Reading a nanobody interface on Immunity protein 8

The starting design was a 120-residue nanobody modelled against Immunity protein 8 from Nocardia, or possibly one domain of it. Every structure here was computed, and every change in binding is a prediction rather than a measurement.

Target: MKAELKAINSPDADLQPGSLEGRDAIAVQFLAGLRGMEGEESFDLLVCTPRWIAEQVNRTGWIVGRHKLIVDRIDLDAVTQYLRGYIAGLDEPSWPELAAKLGRIGMWEFEDYRDRG

Starting nanobody: QVQLVESGGGMVQPGGSLRLSCAASGFILSRNWMSWVRRAPGKGPEWVSSIMGLLGYELYADSVKGRFTISRDNAKNTLYLQMNSLKPEDTALYYCAKHDLSRSGSVHDWGQGTQVTVSS

Predicted complex (target, then binder):
Amino acid sequence: MKAELKAINSPDADLQPGSLEGRDAIAVQFLAGLRGMEGEESFDLLVCTPRWIAEQVNRTGWIVGRHKLIVDRIDLDAVTQYLRGYIAGLDEPSWPELAAKLGRIGMWEFEDYRDRG
Amino acid sequence: QVQLVESGGGMVQPGGSLRLSCAASGFILSRNWMSWVRRAPGKGPEWVSSIMGLLGYELYADSVKGRFTISRDNAKNTLYLQMNSLKPEDTALYYCAKHDLSRSGSVHDWGQGTQVTVSS
């Protein structure tokens, strides 16, 4: 079974007209589902620069590395192209198996559901 | 029905502080992406800060980094913006926003806003 990207947006970038130039992080949500079929599930992703990570580590001492895409600069079109390429490389027997592999990139909305959270 | 009610605005001198509140109803605030957006006189909307739903990461515009802090109280279903070291440039109508994404695009729900005025 093949998956596809159904939608992607950054709510914080969407609320700021103009360039993302100079941003060190954006919140991204993407929707994915089976190719050519109705239905989708959501995945939450922080897109961030090494500078953003350094600032967080300096403040708290550590940051968990999951559900992040680390980039040299914020470019939502580039993020979209990366996600399409990653998704296009997947082929699994079922949607839950596809979604588990998408969950290596973003936080799947059903990650840890019924697995003691 | 989604409802967002902002409060806590007012007049303050430069260097002062205010704490804005956004009481939410009709949805679980901690499961949704929430933002503060401001509109200065004669200008379009300007994004200020966001908090990512379940992941909880906080994002800030460069103009407010180090001065403003976004937070939430999940028990009260309320979003906050702590504003310190206020400048005249921070004078604006401040809104909170709830974000949704669907295949047909993004949807934003807005409150009515609360006025912040920073002047001598």

Residues are numbered sequentially along each chain, not by an antibody scheme. The nanobody lay across the target's strands, with W33 of CDR1 covering target P11, A27, V28 and Q29 and hydrogen bonding to D44. In CDR2, M52, L54, L55, Y57 and L59 spread over a patch that included target A27, L46, W52 and M107. CDR3 placed H99 against target P11, L101 across N9 and Q29, and R103 among K6, E38 and E40. The framework joined in too, with V37, W47 and W110 gathered around L15 on a target helix.

Each trial made one or more substitutions in the best design up to that point, called the parent.

Trial 1. With L101F in CDR3, computed binding went up. The leucine had rested on target A7, I8, N9, Q29 and L31, whereas the phenylalanine lay against N9, P11 and Q29. A flat ring may have suited the proline and the neighbouring amide groups, although a salt bridge also appeared elsewhere, between binder K65 and target D24. This variant became the parent.

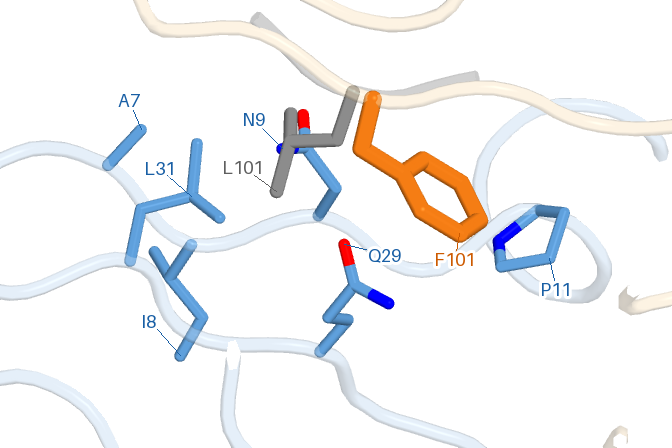
L101F, with the old side chain in gray, the new one in orange, and target A7, I8, N9, P11, Q29 and L31 in blue. Throughout, dashed lines are the polar contacts of just the one model drawn; the text follows the consensus of the predictions, so the two can differ.

Trial 2. H99D, S102G and G105Y, all in CDR3, made predicted binding far weaker. The aspartate stayed against target P11, the glycine only grazed N9, and the tyrosine found no lasting partner. Binder R103 also lost its salt bridge to target E38. Added negative charge near an acidic surface, or a loop reshaped by moving a glycine, could have been responsible.

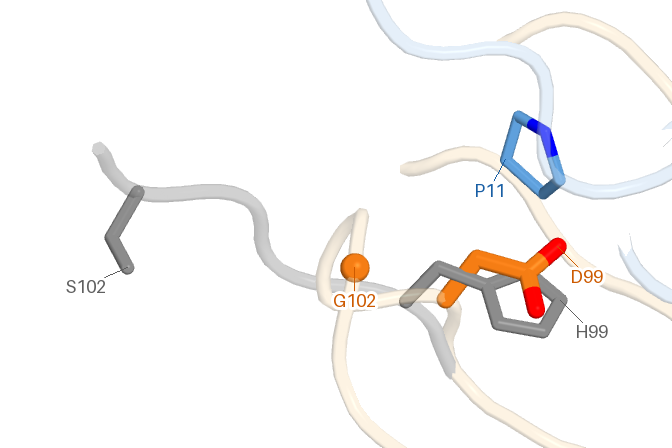
S102G and H99D near target P11, with the old binder laid onto the new pose.

Trial 3. The combination of S50N and L55F in CDR2 with R103N in CDR3 underperformed in silico. Binder N50 made only glancing contacts, while F55 added target L45 to the leucine's contacts with D44, H67 and M107. Binder N103 remained beside target K6 but gave up the salt bridges to E38 and E40. That loss is a plausible cause, though the substitutions were not separated.

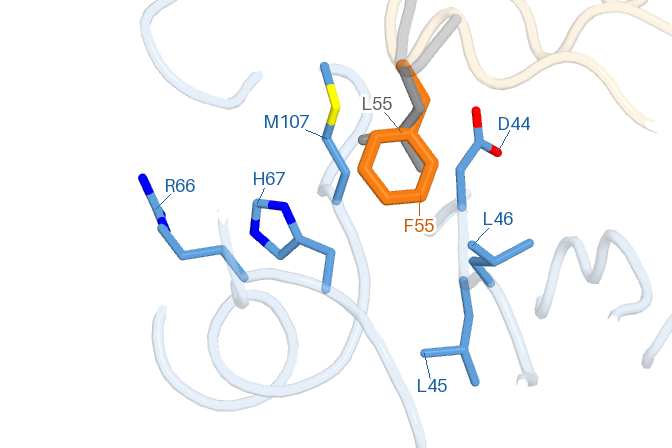
L55F among target D44, L45, L46, R66, H67 and M107.

Trial 4. F101H lowered computed binding. The histidine hydrogen bonded to target Q29 but lost the phenylalanine's contacts with N9 and P11, and the salt bridge from binder R103 to target E38 disappeared. In this parent, the new hydrogen bond apparently did not repay what was lost.

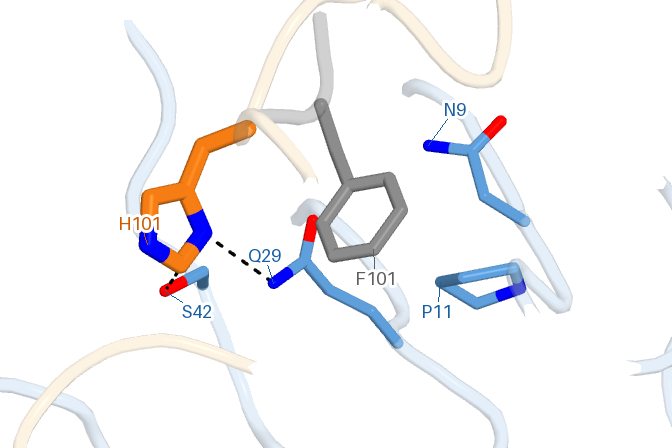
F101H beside target N9, P11, Q29 and S42.

Trial 5. After W33N in CDR1, predicted binding was stronger. The asparagine kept target P11 but let go of A27, V28, Q29 and D44, so its own contacts do not explain the gain. Removing a bulky ring may have let neighbours settle: binder V37 met target L15, binder L55 reached target L45, and binder H99 hydrogen bonded to target N9. The substitution was carried forward alongside F101.

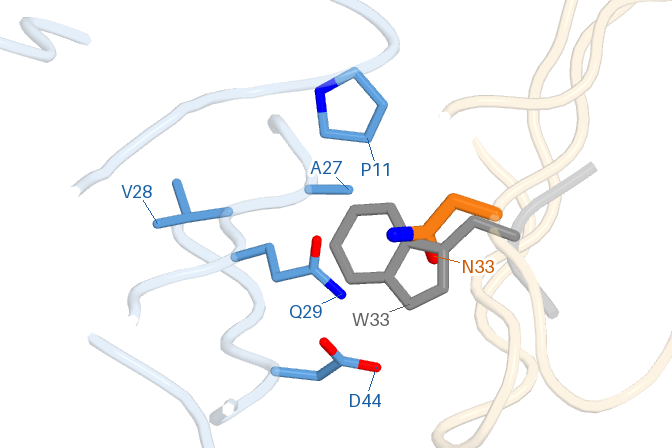
W33N with target P11, A27, V28, Q29 and D44.

Trial 6. R103F sent computed binding sharply down. In this parent the CDR3 arginine lay against target K6 and E40 without a salt bridge, and the phenylalanine kept only K6. Relieving the like-charge pairing with that lysine was evidently not enough, which suggests that a flexible, positive side chain better suited the acidic loop around target E40.

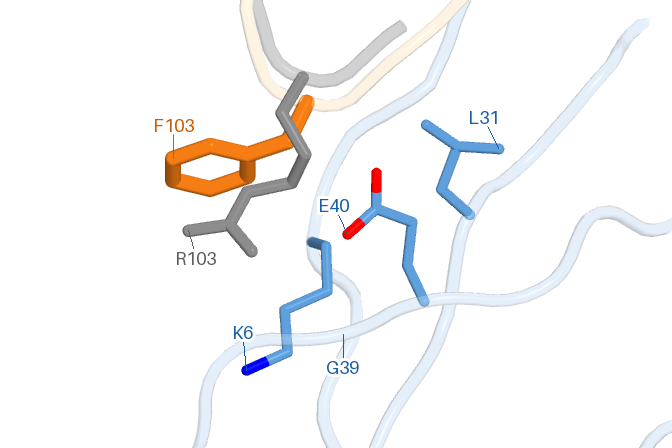
R103F near target K6, L31, G39 and E40.

Trial 7. S50T in CDR2 left predicted binding about the same. Threonine's extra methyl group turned a faint contact with target D12 into a closer one, while binder H99 traded its hydrogen bond to target N9 for contact with L15. These small shifts may have cancelled out, and the parent kept its serine.

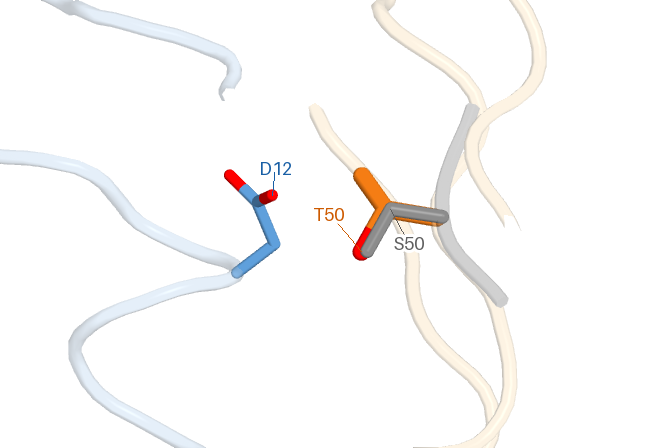
S50T next to target D12.

Trial 8. The L54F variant performed on a par with the parent in silico. Both side chains at this CDR2 position leaned on M107 in a target loop. The larger ring found no additional partner, so either hydrophobic residue seemed adequate. Leucine stayed.

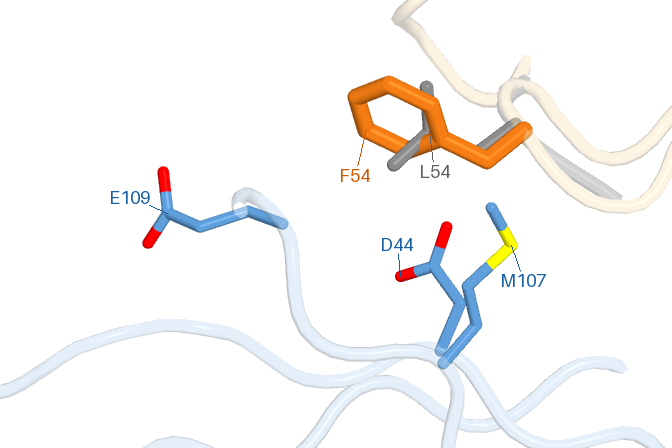
L54F with target D44, M107 and E109.

Trial 9. Together, R31N in CDR1 and M52E and E58Q in CDR2 weakened predicted binding greatly. Binder positions 31 and 58 lost only marginal contacts, with target E109 and W52 respectively. The methionine, however, had sat on target A27 and L46, and its replacement left that nonpolar patch and lay against D44. Exchanging hydrophobic contact for charge repulsion was probably the main cost, though it was not tested alone.

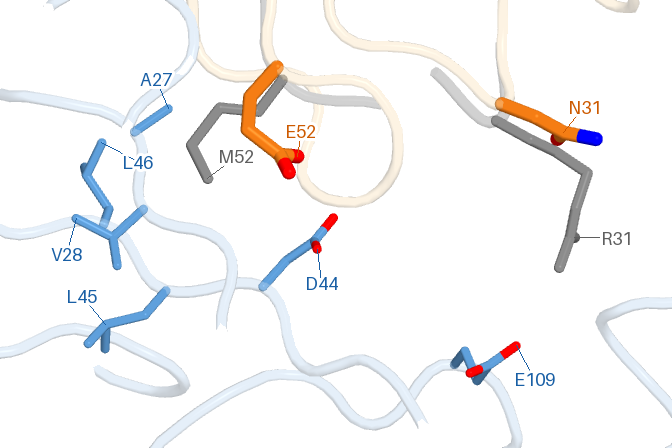
M52E and R31N with target A27, V28, D44, L45, L46 and E109.

Trial 10. A variant carrying Y57I in CDR2 with H99Y and F101S in CDR3 outperformed the parent in silico. The isoleucine held on to target L46 and W52 but dropped the hydrogen bonds to K68 and the V64 backbone. Binder Y99 lost the histidine's hydrogen bond to target N9 and covered both P11 and Q29, while binder S101 replaced broad strand contact with a hydrogen bond to target Q29. The ring at 99 may have taken over some of the work of the ring at 101, but no single substitution can be credited. All three entered the parent.

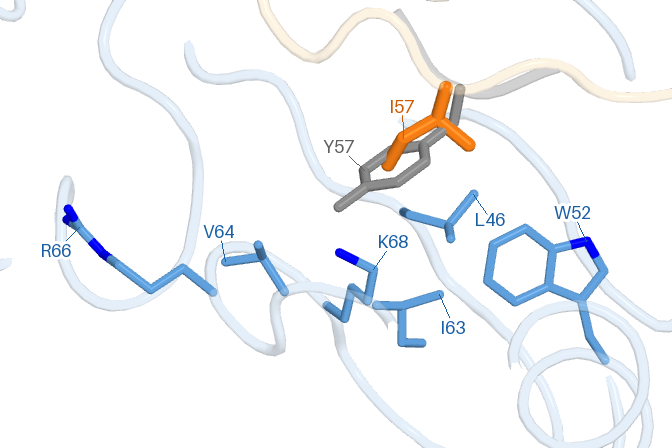
Y57I among target L46, W52, I63, V64, R66 and K68.

Trial 11. Computed binding fell with H108L in CDR3. Leucine still touched target L15, but its side chain could not reproduce the histidine's hydrogen bond to the backbone of target P11. Binder N33 and V37 also slipped off target P11 and L15, respectively. New hydrogen bonds elsewhere did not compensate, suggesting that the histidine supplied more than bulk.

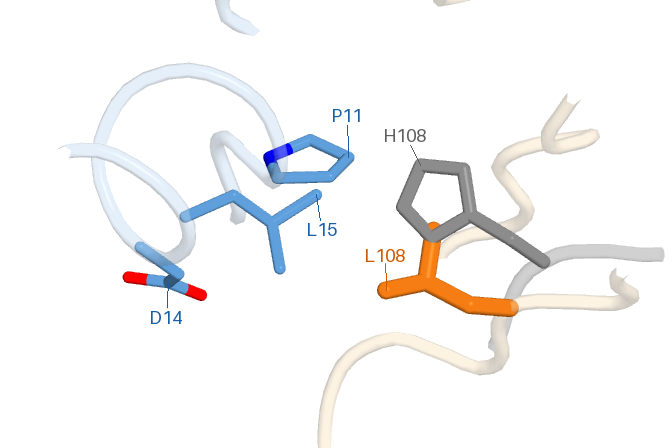
H108L beside target P11, D14 and L15.

Trial 12. S35V in CDR1 underperformed by a wide margin in silico. The serine had just brushed target P11 and L15, and the valine pressed directly on P11. Meanwhile binder N33 lost contact with that proline, and binder H108 lost its hydrogen bond to the proline's backbone. The branched side chain may have crowded a spot where its neighbours were already well placed.

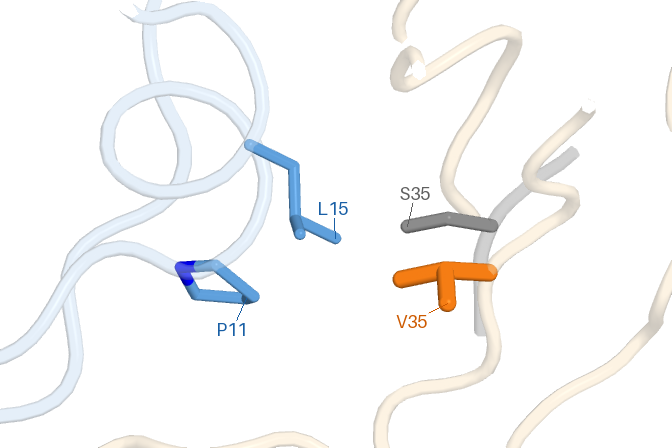
S35V with target P11 and L15.

Trial 13. Predicted binding was weaker with E58Y in CDR2. Glutamate and tyrosine alike only skimmed target W52, so the local contacts offer no explanation. Farther away, hydrogen bonds formed to target D12 and N9, but binder N33 and H108 lost their hold on target P11, hinting at an indirect effect.

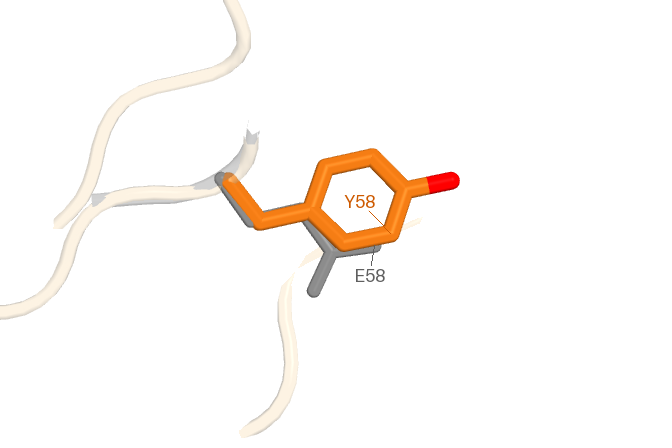
E58Y, with no target residue close enough to be drawn.

Trial 14. G105Y, this time on its own, brought computed binding down steeply. The glycine had lightly touched target N9, and the tyrosine made an equally faint contact with L15. Nearby, binder S106 lost its hydrogen bond to target D14, and binder H108 came away from target P11 and L15. Glycine may have allowed a CDR3 shape that tyrosine could not, which would also fit trial 2.

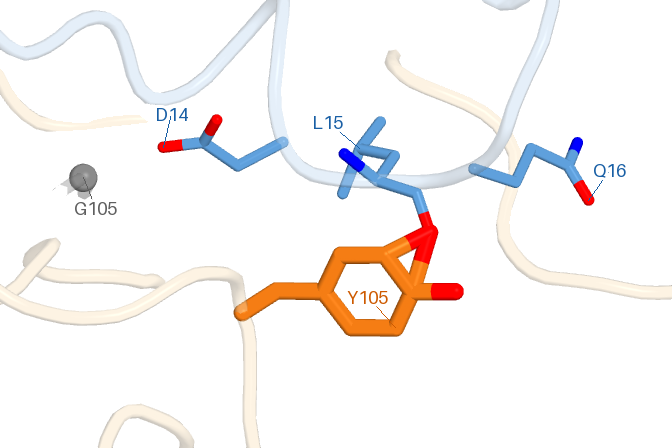
G105Y near target D14, L15 and Q16, with the old binder laid onto the new pose.

Trial 15. N33E, S50D and R103S, one in each CDR, gave much weaker predicted binding. Both new carboxylates sat close to target D12, where the parent had neutral side chains. Binder S103 hydrogen bonded to target E40 in place of the arginine's salt bridge. Repulsion and lost attraction probably both mattered, since each substitution made the binder more negative opposite acidic residues.

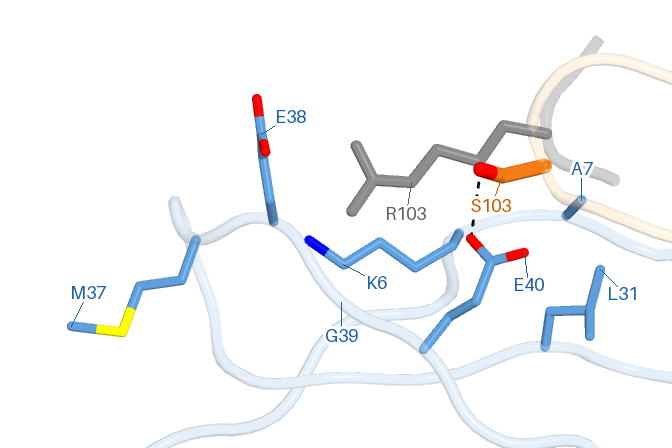
R103S among target K6, A7, L31, M37, E38, G39 and E40.

Trial 16. With L55F and L59G in CDR2 and S106G in CDR3, computed binding dropped far below the parent's. Binder L55 had contacted target D44, H67 and M107, binder L59 had covered target I26, A27, L46 and W52, and binder S106 had hydrogen bonded to target D14. The variant could not be placed reliably on the target, so its contacts are unknown. Losing interacting side chains to glycine is a reasonable but unconfirmed explanation.

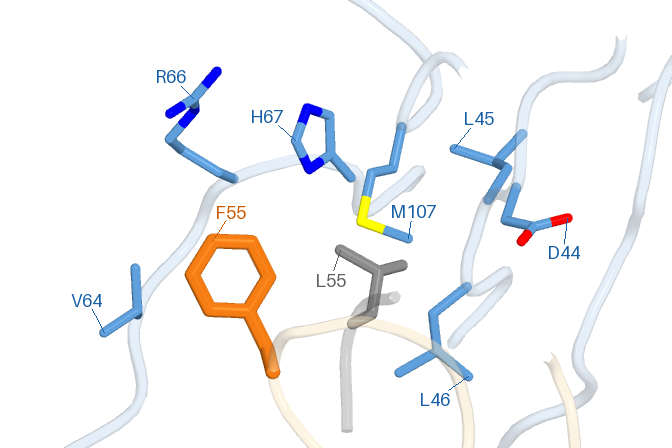
L55F with target D44, L45, L46, V64, R66, H67 and M107.

The best design in the series came from trial 10. It differed from the start by W33N, Y57I, H99Y and L101S, its interface was modelled with confidence, and its predicted binding was far stronger than the starting nanobody's.

Final nanobody: QVQLVESGGGMVQPGGSLRLSCAASGFILSRNNMSWVRRAPGKGPEWVSSIMGLLGIELYADSVKGRFTISRDNAKNTLYLQMNSLKPEDTALYYCAKYDSSRSGSVHDWGQGTQVTVSS

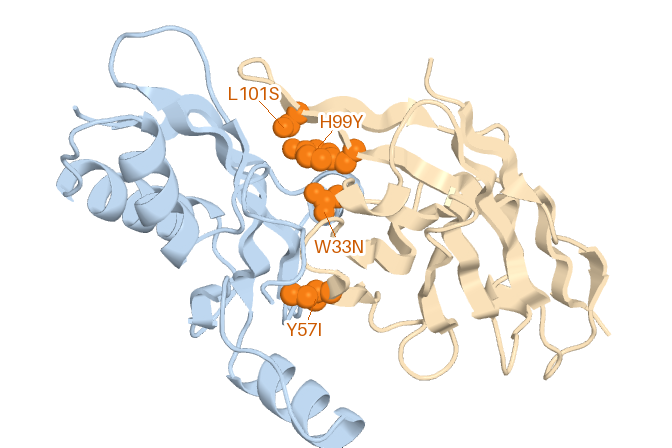
The final complex, with the target in pale blue, the binder in pale orange and the side chains that differ from the start as orange spheres.

For this target, the predictions favored a hydrophobic CDR2. Binder M52, I57 and L59 covered the patch around target A27, L46 and W52, while binder L54 and L55 met target M107, with phenylalanine tolerated at 54. The framework's V37, W47 and W110 provided another nonpolar surface around target L15.

Around target P11 and Q29, the favored binder combined a compact asparagine at 33 and a serine at 35 with an aromatic Y99 and a hydrogen-bonding S101, the last two tested only together with I57. Elsewhere in CDR3, the preferred design kept a positive R103 beside target E40, a glycine at 105, and hydrogen bonds from S106 to target D14 and from H108 to the target P11 backbone.

The predictions disfavored added bulk at binder positions 35 and 105, and hydrophobic replacements at 58, 103 and 108. Combinations that put acidic side chains near target D12 or D44, or stripped contacting side chains back to glycine, also fared poorly in silico.